The site on this target was marked out by an exposed methionine, a long, flexible, oily side chain with a second methionine close by in the sequence. Around the pair lay helices carrying leucine, isoleucine and valine, interrupted by lysines, arginines and glutamates. A binder here had to satisfy grease and charge side by side.

The target was a STAS domain-containing protein from Planctomycetaceae, possibly one domain of a longer chain. The binder was a nanobody, a single antibody domain that reaches its target mainly through three loops, CDR1, CDR2 and CDR3. Structures and outcomes alike were computed: the verdicts below rest on predicted interface scores, and no affinity was measured. Both chains are numbered sequentially from their first residue.

Target sequence: MIDLAEGWSLTVDEGPEWLFFRLSQVSDEHELEPELAKVVWRHAEQRGRKRLVFELDHHTLLSSYLIGQLVLLHKRAEIEGGVFRLCDFAEYAHQALARMGMASRFPNYRNREDAVMGHLPQTRV

Starting nanobody, the first current lead: QVQLVESGGGLVQAGGSLRLSCAASGRGVILFSMGWFRQAPGKERDIVAAIFIGVDDPYYADSVKGRFTISRDNAKNTVYLQMNSLKPEDTAVYYCNALALSLDTGQIYDSWGQGTQVTVSS

Predicted complex (target, then binder):
């Protein structure tokens, strides 16, 4: 459990070369926007990792502010020679990213294993 | 859309200094990052230095740490690259990059300048 902001829960799981983050909203009554990008990157630096997978709990709203935080994380990973990928996003959340032109930058990997392996999601026939 | 204009390139002797500027202009944009990349002939475009908006510490490629300093003038929407102790291997076209949100279209995108040549003679 990583401290983020009141009303938010951020958990981290550690693999050999990757870190896995999951964001959940633990209270409907929250007034603070979380400093997600700063907290996630600082944690990754402290553990010597630049390969990150991020999940959003399906009941958590993906606000424009949070999208900006994810975009910043992706750009920072790209610049610093790392990887930032999303997995298991609810369809409505991924559609919000797509509406901002971010679909190609943020494929919705099915699970953590696919995100680690780079196995892009496939369209069902 | 944000427009990026680089300046300050030129020819300099090894050991010399140059200061590059990148002016960002455009109505209705939010910037997430600004930075400098460089590309030598026949090579890939590589990161040099970057500022992430809202983050205190800039990023520097290992090859330029201690020699180059990136800074931002918020009042002018301009980033600078102070390049000291220049070496012939620093010879490249330097490109300014920004990651931005257009409030007009709602799209997030990278924007690139036209580039400015830096040539370091031995």
């Amino acid at each position: 459990m990583i401290d983020l902001a009141e009303g938010w829960s951020l958990t981290v799981d550690e693999g050999p070369e990757w870190l896995f983050f999951r964001l959940s909203q633990v209270s409907d009554e929250h007034e603070l926007e979380p400093e997600l990008a700063k907290v996630v990157w600082r944690h990754a630096e402290q553990r010597g990792r630049k390969r990150l997978v991020f999940e959003l709990d399906h009941h958590t709203l993906l606000s424009s502010y949070l999208i900006g935080q994810l975009v910043l994380l992706h750009k920072r990973a790209e610049i610093e020679g790392g990887v930032f990928r999303l997995c298991d996003f609810a369809e409505y959340a991924h559609q919000a990213l797509a509406r901002m032109g971010m679909a190609s930058r943020f494929p919705n990997y099915r699970n953590r294993e696919d995100a680690v392996m780079g196995h892009l999601p496939q369209t069902r026939v | 859309q944000v427009q990026l204009v680089e300046s300050g390139g030129g020819l300099v002797q090894a050991g010399g200094s140059l200061r590059l500027s990148c002016a960002a202009s455009g109505r209705g944009v939010i910037l997430f990052s600004m930075g400098w990349f460089r590309q030598a002939p026949g090579k890939e475009r590589d990161i040099v230095a970057a500022i992430f908006i809202g983050v205190d510490d800039p990023y520097y490629a290992d090859s330029v740490k201690g020699r180059f300093t990136i800074s931002r003038d918020n009042a002018k929407n301009t980033v600078y690259l102070q390049m000291n102790s220049l070496k012939p291997e620093d010879t490249a076209v330097y490109y300014c990059n920004a990651l931005a949100l257009s409030l007009d279209t709602g799209q997030i995108y990278d924007s690139w300048g036209q580039g400015t040549q830096v040539t370091v003679s031995s």

The exposed methionine was the target's Met100, and its neighbor was Met102. In the starting model, CDR3 covered both, while CDR2 lay over the target's Leu72, Arg76 and Ile79.

## Round 1: position 110

The swap was aspartate 110 to isoleucine, in CDR3. On the target: probable impairment, and a large one, so the current lead stayed. Asp110 had formed salt bridges with the target's Lys75 and Arg105. Isoleucine carries no charge and could not replace them, which probably explains why the model lost any dependable placement of the variant.

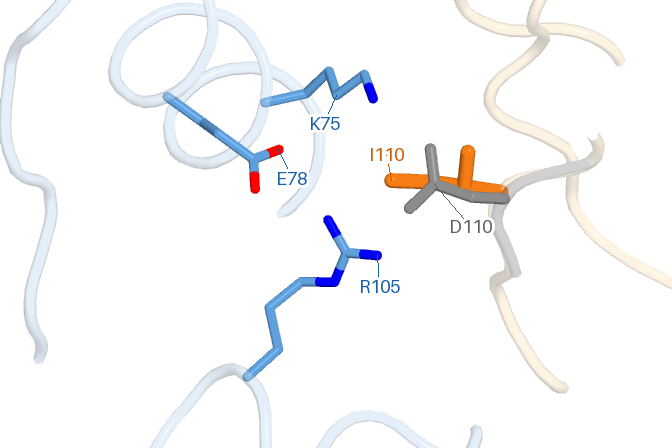
Aspartate 110 to isoleucine laid onto the earlier design's pose, with the old side chain in gray, the new one in orange and the target's Lys75, Glu78 and Arg105 in blue. Dashes in these pictures mark polar contacts in a single prediction; the text follows the consensus of the predictions, so the two can differ.

## Round 2: positions 32, 59 and 106

Three swaps came together: phenylalanine 32 to isoleucine in CDR1, tyrosine 59 to phenylalanine in CDR2, and glycine 106 to aspartate in CDR3. With them in place, predicted binding was far weaker than for the current lead, which was kept. Phe32 had rested against the target's Gly68 and Tyr59 against Ile79 and Glu80, while Gly106 had only grazed Arg99 and Met100. No trustworthy pose came back, and the blame could not be divided among the three.

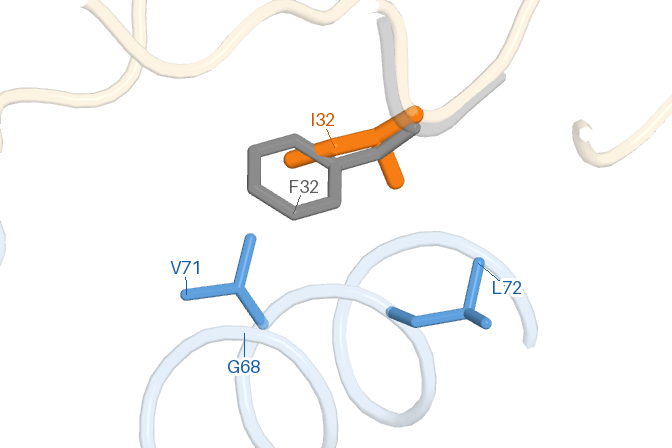
Phenylalanine 32 to isoleucine laid onto the earlier design's pose, near the target's Gly68, Val71 and Leu72.

## Round 3: position 59

Tyrosine 59 to asparagine, in CDR2, was tried alone. In this variant the modelled bond with the target was far weaker than in the current lead, and the swap was dropped. The tyrosine had lain against the target's Ile79 and Glu80. Asparagine is smaller, polar and not aromatic, so it probably gave up much of the contact with Ile79.

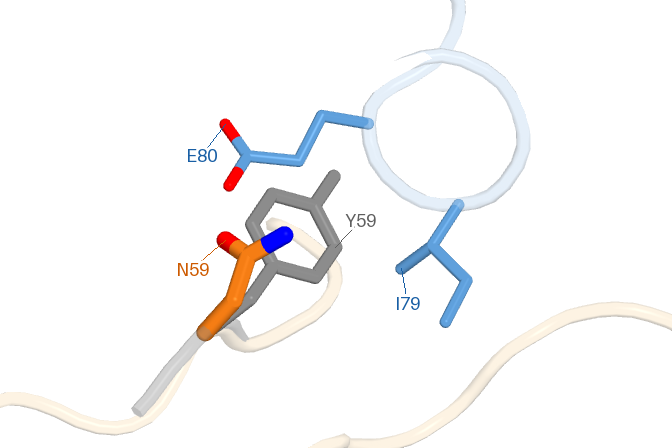
Tyrosine 59 to asparagine laid onto the earlier design's pose, beside the target's Ile79 and Glu80.

## Round 4: position 99

The single swap was leucine 99 to glutamine, in CDR3. On the target: probable impairment, again large, and the current lead was unchanged. Leu99 had nestled against the target's Val71 and the carbon chain of Lys75. Glutamine is similar in length but polar, a likely poor match for the oily surface of Val71.

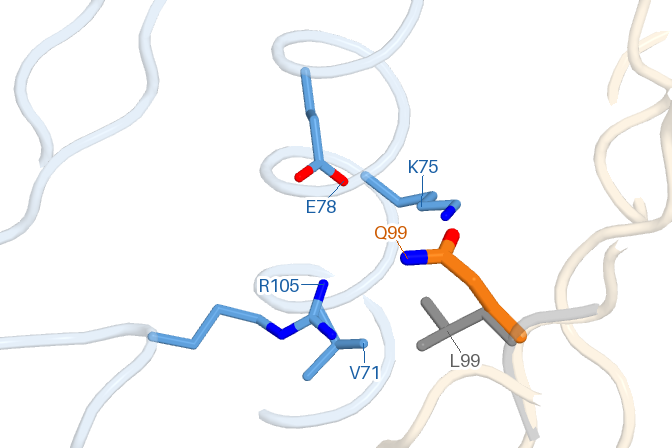
Leucine 99 to glutamine laid onto the earlier design's pose, with the target's Val71, Lys75, Glu78 and Arg105.

## Round 5: position 107

Glutamine 107 to leucine, in CDR3, was also tried alone. With it in place, predicted binding was stronger than for the current lead, so the variant became the new lead. The glutamine side chain had hydrogen-bonded to the backbone of the target's Arg99. Leucine gave up that bond and settled against Met100 instead; pairing two oily side chains may have more than repaid the loss.

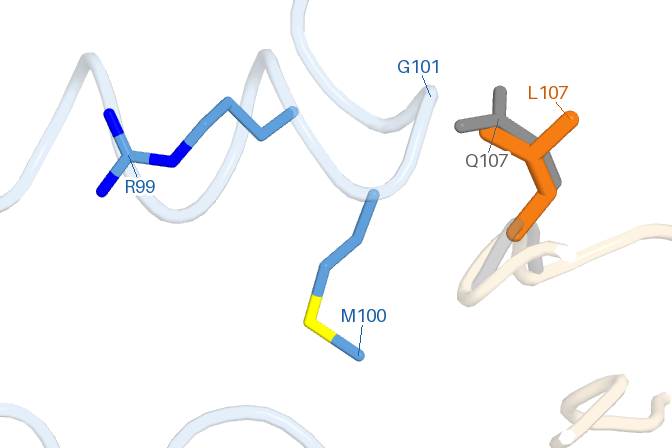
Glutamine 107 to leucine, with the target's Arg99, Met100 and Gly101.

## Round 6: positions 50, 52 and 107

This round joined alanine 50 to glycine and phenylalanine 52 to isoleucine, both in CDR2, with leucine 107 to isoleucine in CDR3. In the combined variant the modelled bond was far weaker than in the current lead, which stood. Ala50 had touched the target's Ile79, Phe52 had covered Leu72, Arg76 and Ile79, and Leu107 had met Met100. The loss of Phe52's broad aromatic face is a plausible contributor, but nothing here isolated it.

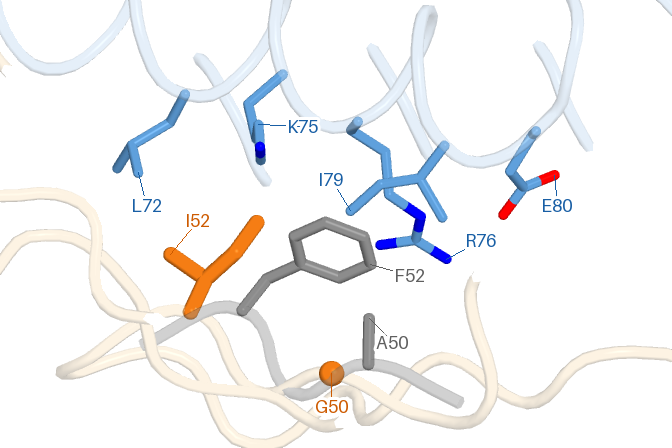
Phenylalanine 52 to isoleucine and alanine 50 to glycine, with the target's Leu72, Lys75, Arg76, Ile79 and Glu80.

## Round 7: positions 52, 54 and 106

The swaps were phenylalanine 52 to tyrosine and glycine 54 to threonine in CDR2, and glycine 106 to asparagine in CDR3. On the target: probable improvement, and all three were carried forward. Tyr52 kept the contacts with Leu72, Arg76 and Ile79 and added a hydrogen bond to the target's Glu80. Thr54 made only a glancing touch on Leu72, and Asn106 rested on Met100. Elsewhere, the unchanged Val55 reached Lys38 and Asp57 formed a salt bridge with Arg76. Tyrosine's hydroxyl, which phenylalanine lacks, probably helped, though the gain belonged to the set.

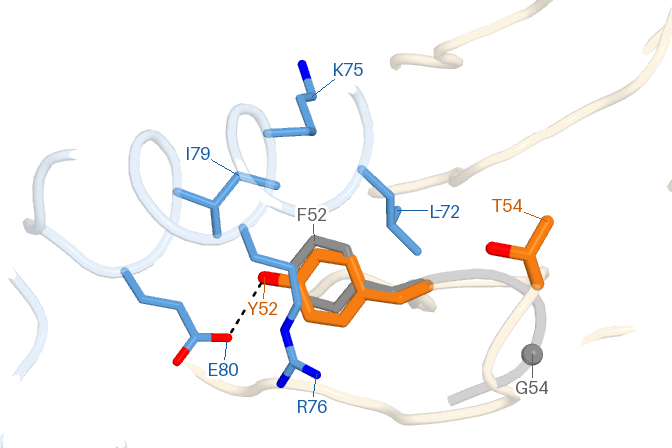
Phenylalanine 52 to tyrosine and glycine 54 to threonine, with the target's Leu72, Lys75, Arg76, Ile79 and Glu80.

## Round 8: positions 33, 57 and 99

Serine 33 to aspartate in CDR1, aspartate 57 to glutamate in CDR2 and leucine 99 to valine in CDR3 were made together. With them in place, predicted binding was far weaker than for the current lead, and none was kept. Ser33 had brushed Leu72 and Lys75, Asp57 had paired with Arg76, and Leu99 had lain on Val71 and Lys75. Valine is oily too, but shorter, and may have left Val71 less well covered. The other two swaps could equally have mattered.

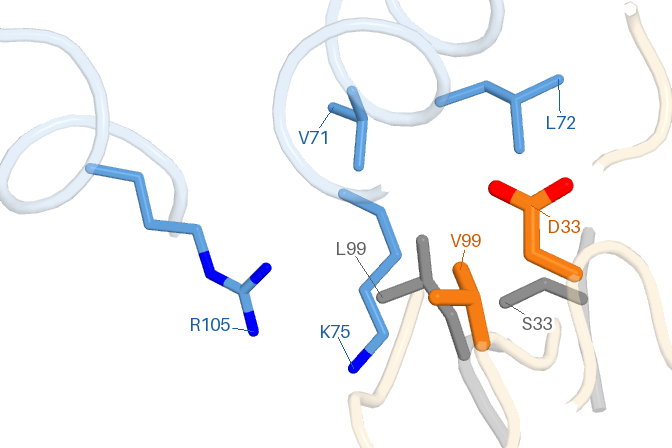
Leucine 99 to valine and serine 33 to aspartate laid onto the earlier design's pose, with the target's Val71, Leu72, Lys75 and Arg105.

## Round 9: positions 52, 57 and 110

Tyrosine 52 returned to phenylalanine, aspartate 57 became glutamate, and aspartate 110 became arginine. In this variant the modelled bond was far weaker than in the current lead, which remained. The clearest suspect was arginine 110: it put a positive charge where Asp110 had paired with the positive Lys75 and Arg105, so repulsion was likely. The tyrosine's hydrogen bond to Glu80 was also at stake, and the shares could not be separated.

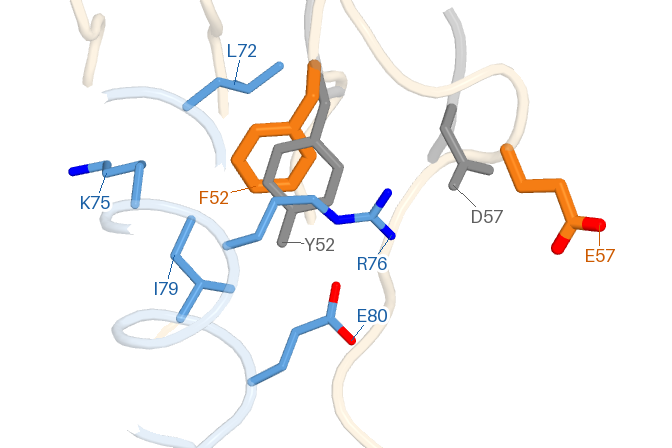
Tyrosine 52 to phenylalanine and aspartate 57 to glutamate laid onto the earlier design's pose, with the target's Leu72, Lys75, Arg76, Ile79 and Glu80.

## Round 10: positions 32, 33 and 106

The set was phenylalanine 32 to arginine and serine 33 to alanine in CDR1, with asparagine 106 to aspartate in CDR3. On the target: probable impairment, a large one, and the current lead held. Phe32 had sat against Gly68, Ser33 had made slight contact with Leu72 and Lys75, and Asn106 had rested on Met100. Arginine and aspartate both brought charge to places that had none, a possible cause that the combined test could not confirm.

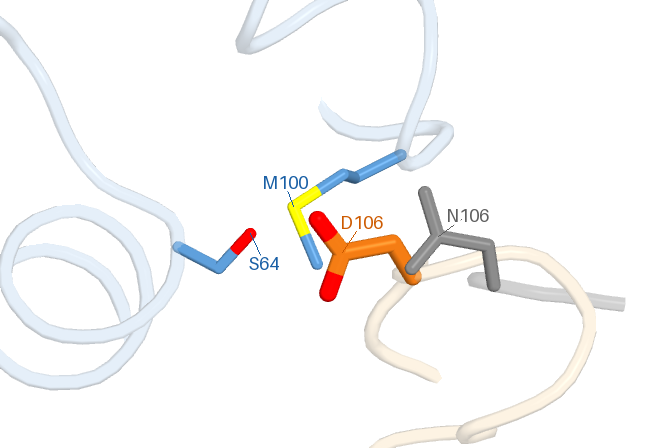
Asparagine 106 to aspartate laid onto the earlier design's pose, with the target's Ser64 and Met100.

## Round 11: positions 33, 55 and 101

Serine 33 to valine, valine 55 to glutamate and leucine 101 to phenylalanine were tried as a set. With them in place, predicted binding was about the same as for the current lead, so the lead did not change. Val33 gained a firmer contact with Lys75, and Phe101 stayed on Met100 as Leu101 had. Glu55 kept to Lys38 but lost Leu72; Tyr52 also left Leu72, and Asn106 left Met100. Gains and losses may simply have balanced.

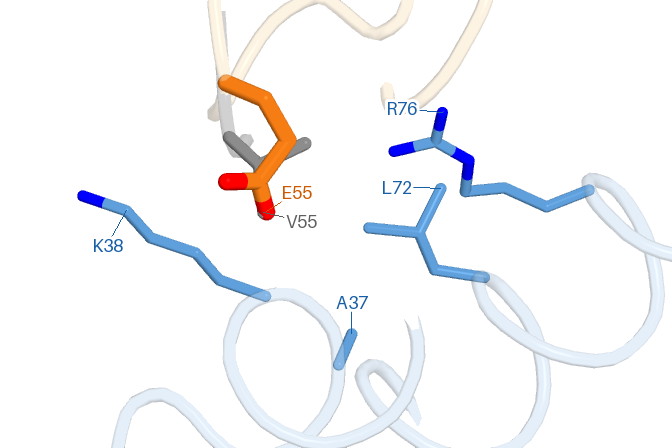
Valine 55 to glutamate, with the target's Ala37, Lys38, Leu72 and Arg76.

## Round 12: positions 32, 107 and 110

Here phenylalanine 32 became methionine, leucine 107 became glutamate and aspartate 110 became serine. In the combined variant the modelled bond was far weaker than in the current lead, and all three were dropped. Serine is uncharged, so the salt bridges to Lys75 and Arg105 could not form, a likely cause given round 1. Glutamate 107 also set a charge where leucine had met Met100.

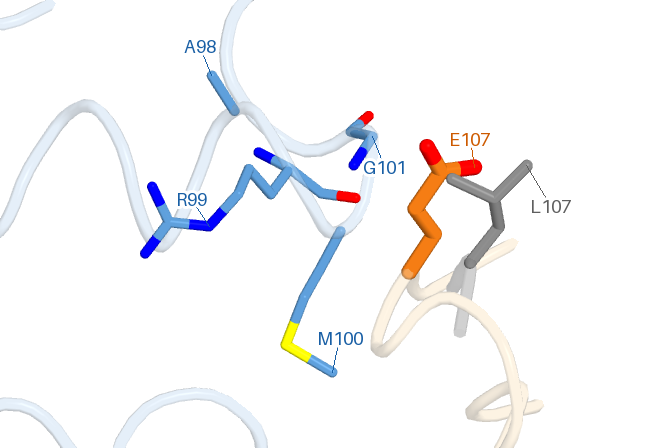
Leucine 107 to glutamate laid onto the earlier design's pose, with the target's Ala98, Arg99, Met100 and Gly101.

## Round 13: positions 52, 97 and 99

The swaps were tyrosine 52 to glutamine in CDR2, with asparagine 97 to glutamate and leucine 99 to valine in CDR3. On the target: probable impairment, large once more, and the current lead stayed. Asn97 had hydrogen-bonded to Lys75, where a glutamate might have been expected to suit the lysine's charge. Any such benefit did not rescue the set. Glutamine 52 lacked the aromatic ring that had covered Leu72, Arg76 and Ile79, which may have weighed more.

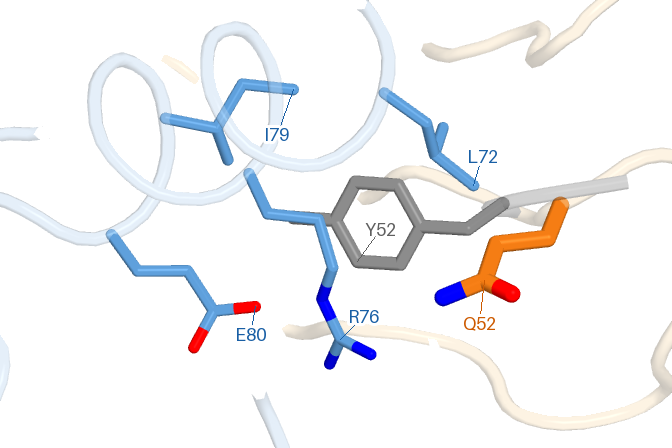
Tyrosine 52 to glutamine laid onto the earlier design's pose, with the target's Leu72, Arg76, Ile79 and Glu80.

## Round 14: position 101

Leucine 101 to tyrosine, in CDR3, was tested alone. With it in place, predicted binding was about the same as for the current lead, which was retained. Tyr101 kept the contact with Met100, while Asn106 lost its own and Asp110 came near the target's Glu78, a like charge. Met100 apparently accepted an aromatic ring as readily as leucine.

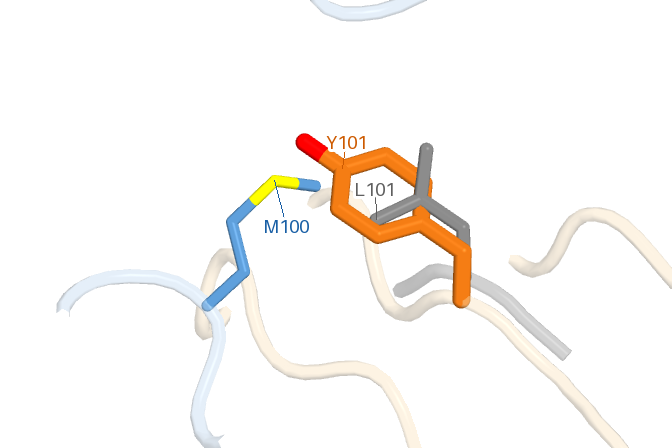
Leucine 101 to tyrosine, with the target's Met100.

## Round 15: positions 57, 99 and 108

Aspartate 57 to asparagine, leucine 99 to valine and isoleucine 108 to valine were combined. In this variant the modelled bond was far weaker than in the current lead, and nothing was carried forward. Asparagine has no charge to pair with Arg76. The two valines were each shorter than the side chains they replaced, at spots facing Val71, with Met100 and Met102 also beside position 108. Any of these could have contributed.

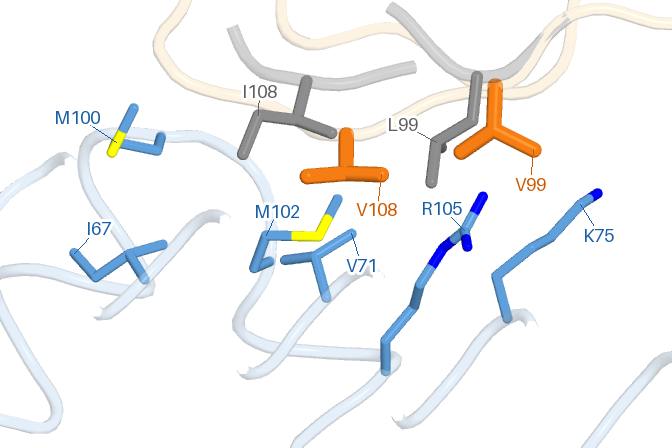
Isoleucine 108 to valine and leucine 99 to valine laid onto the earlier design's pose, with the target's Ile67, Val71, Lys75, Met100, Met102 and Arg105.

## Round 16: position 110

Aspartate 110 to asparagine was tried alone. On the target: probable impairment, and a large one, so the current lead stood. Asparagine nearly matches aspartate in size but is neutral. That points to the negative charge, set against Lys75 and Arg105, as what mattered here.

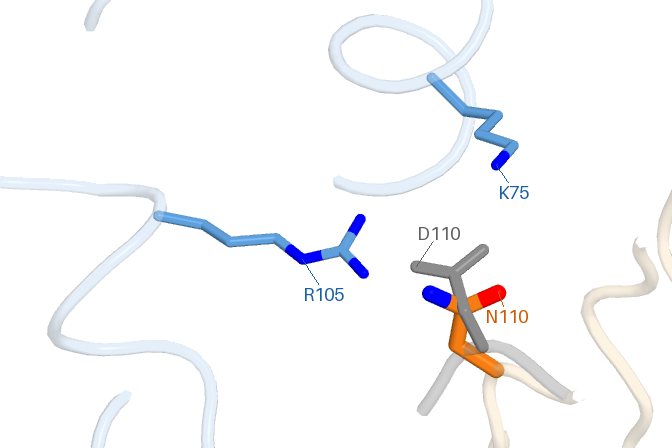
Aspartate 110 to asparagine laid onto the earlier design's pose, with the target's Lys75 and Arg105.

## Round 17: positions 58, 101 and 107

The set was proline 58 to isoleucine in CDR2, with leucine 101 to phenylalanine and leucine 107 to glutamine in CDR3. With these in place, predicted binding was stronger than for the current lead, and the variant took over as lead. Gln107 hydrogen-bonded to the backbone of Arg99 and Gly101 while still touching Met100, so it served both polar and oily neighbors. Phe101 stayed on Met100, and residue 58 had no steady contact before or after. Asn106 lost Met100. The gain could not be assigned to one swap.

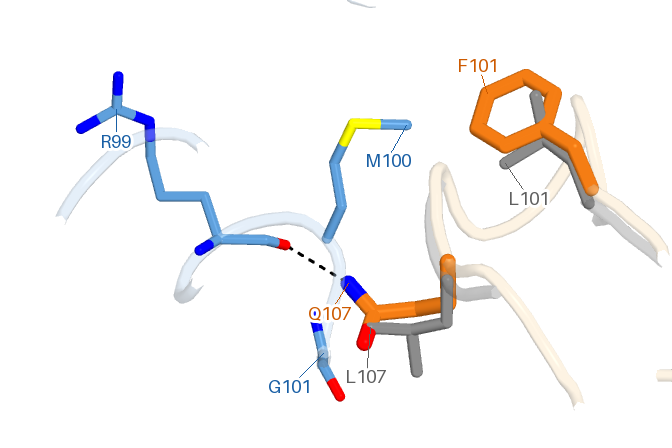
Leucine 107 to glutamine and leucine 101 to phenylalanine, with the target's Arg99, Met100 and Gly101.

## Round 18: positions 52, 57 and 108

Tyrosine 52 to phenylalanine, aspartate 57 to histidine and isoleucine 108 to valine were made together. In this variant the modelled bond was weaker than in the current lead, plainly though not drastically, and the lead was kept. Phe52 lost Leu72 and the hydrogen bond to Glu80. His57 hydrogen-bonded to Arg76 and Glu80 but gave up the salt bridge, and Val108 lost its backbone hydrogen bond with Met100. Phe32 and Leu99 gained contact with Leu72, apparently too little to compensate.

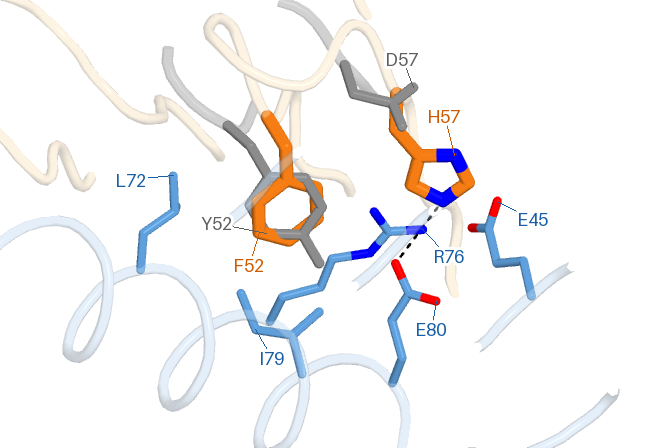
Tyrosine 52 to phenylalanine and aspartate 57 to histidine, with the target's Glu45, Leu72, Arg76, Ile79 and Glu80.

## The overall best

The lead from round 17 finished as the overall best, with predicted binding far stronger than the starting design's. It differed from the start at positions 52, 54, 58, 101 and 106; position 107 had returned to its original glutamine.

Final nanobody: QVQLVESGGGLVQAGGSLRLSCAASGRGVILFSMGWFRQAPGKERDIVAAIYITVDDIYYADSVKGRFTISRDNAKNTVYLQMNSLKPEDTAVYYCNALAFSLDTNQIYDSWGQGTQVTVSS

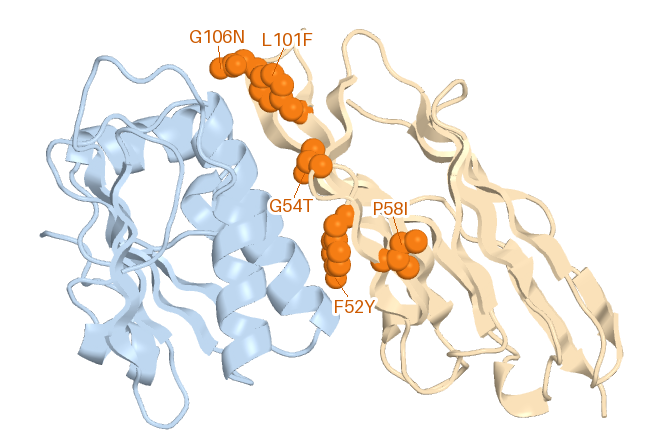
The whole final complex, with the target in pale blue, the binder in pale orange and the side chains that differ from the start as orange spheres.

## What this target wants from a binder

The predictions favored a negative charge at position 110, facing the target's Lys75 and Arg105. Aspartate was the only residue that held there; isoleucine and asparagine each failed alone, and arginine and serine failed in sets. They also favored leucine at 99 against Val71, since glutamine failed alone and valine failed in every set that held it, and tyrosine at 59 against Ile79.

Position 52 seemed to want an aromatic ring, preferably tyrosine for its reach to Glu80, though it was never tested alone. Aspartate at 57, opposite Arg76, and isoleucine at 108, over Val71 and the methionines, looked worth keeping on similarly shared evidence, as did phenylalanine at 32.

Met100 was more forgiving. Leucine, tyrosine and phenylalanine all met it from 101, and both leucine and glutamine served at 107, depending on the surrounding design. The predictions advise against removing or reversing the charge at 110, placing a neutral polar side chain at 99, or trimming the large side chains that cover the helices.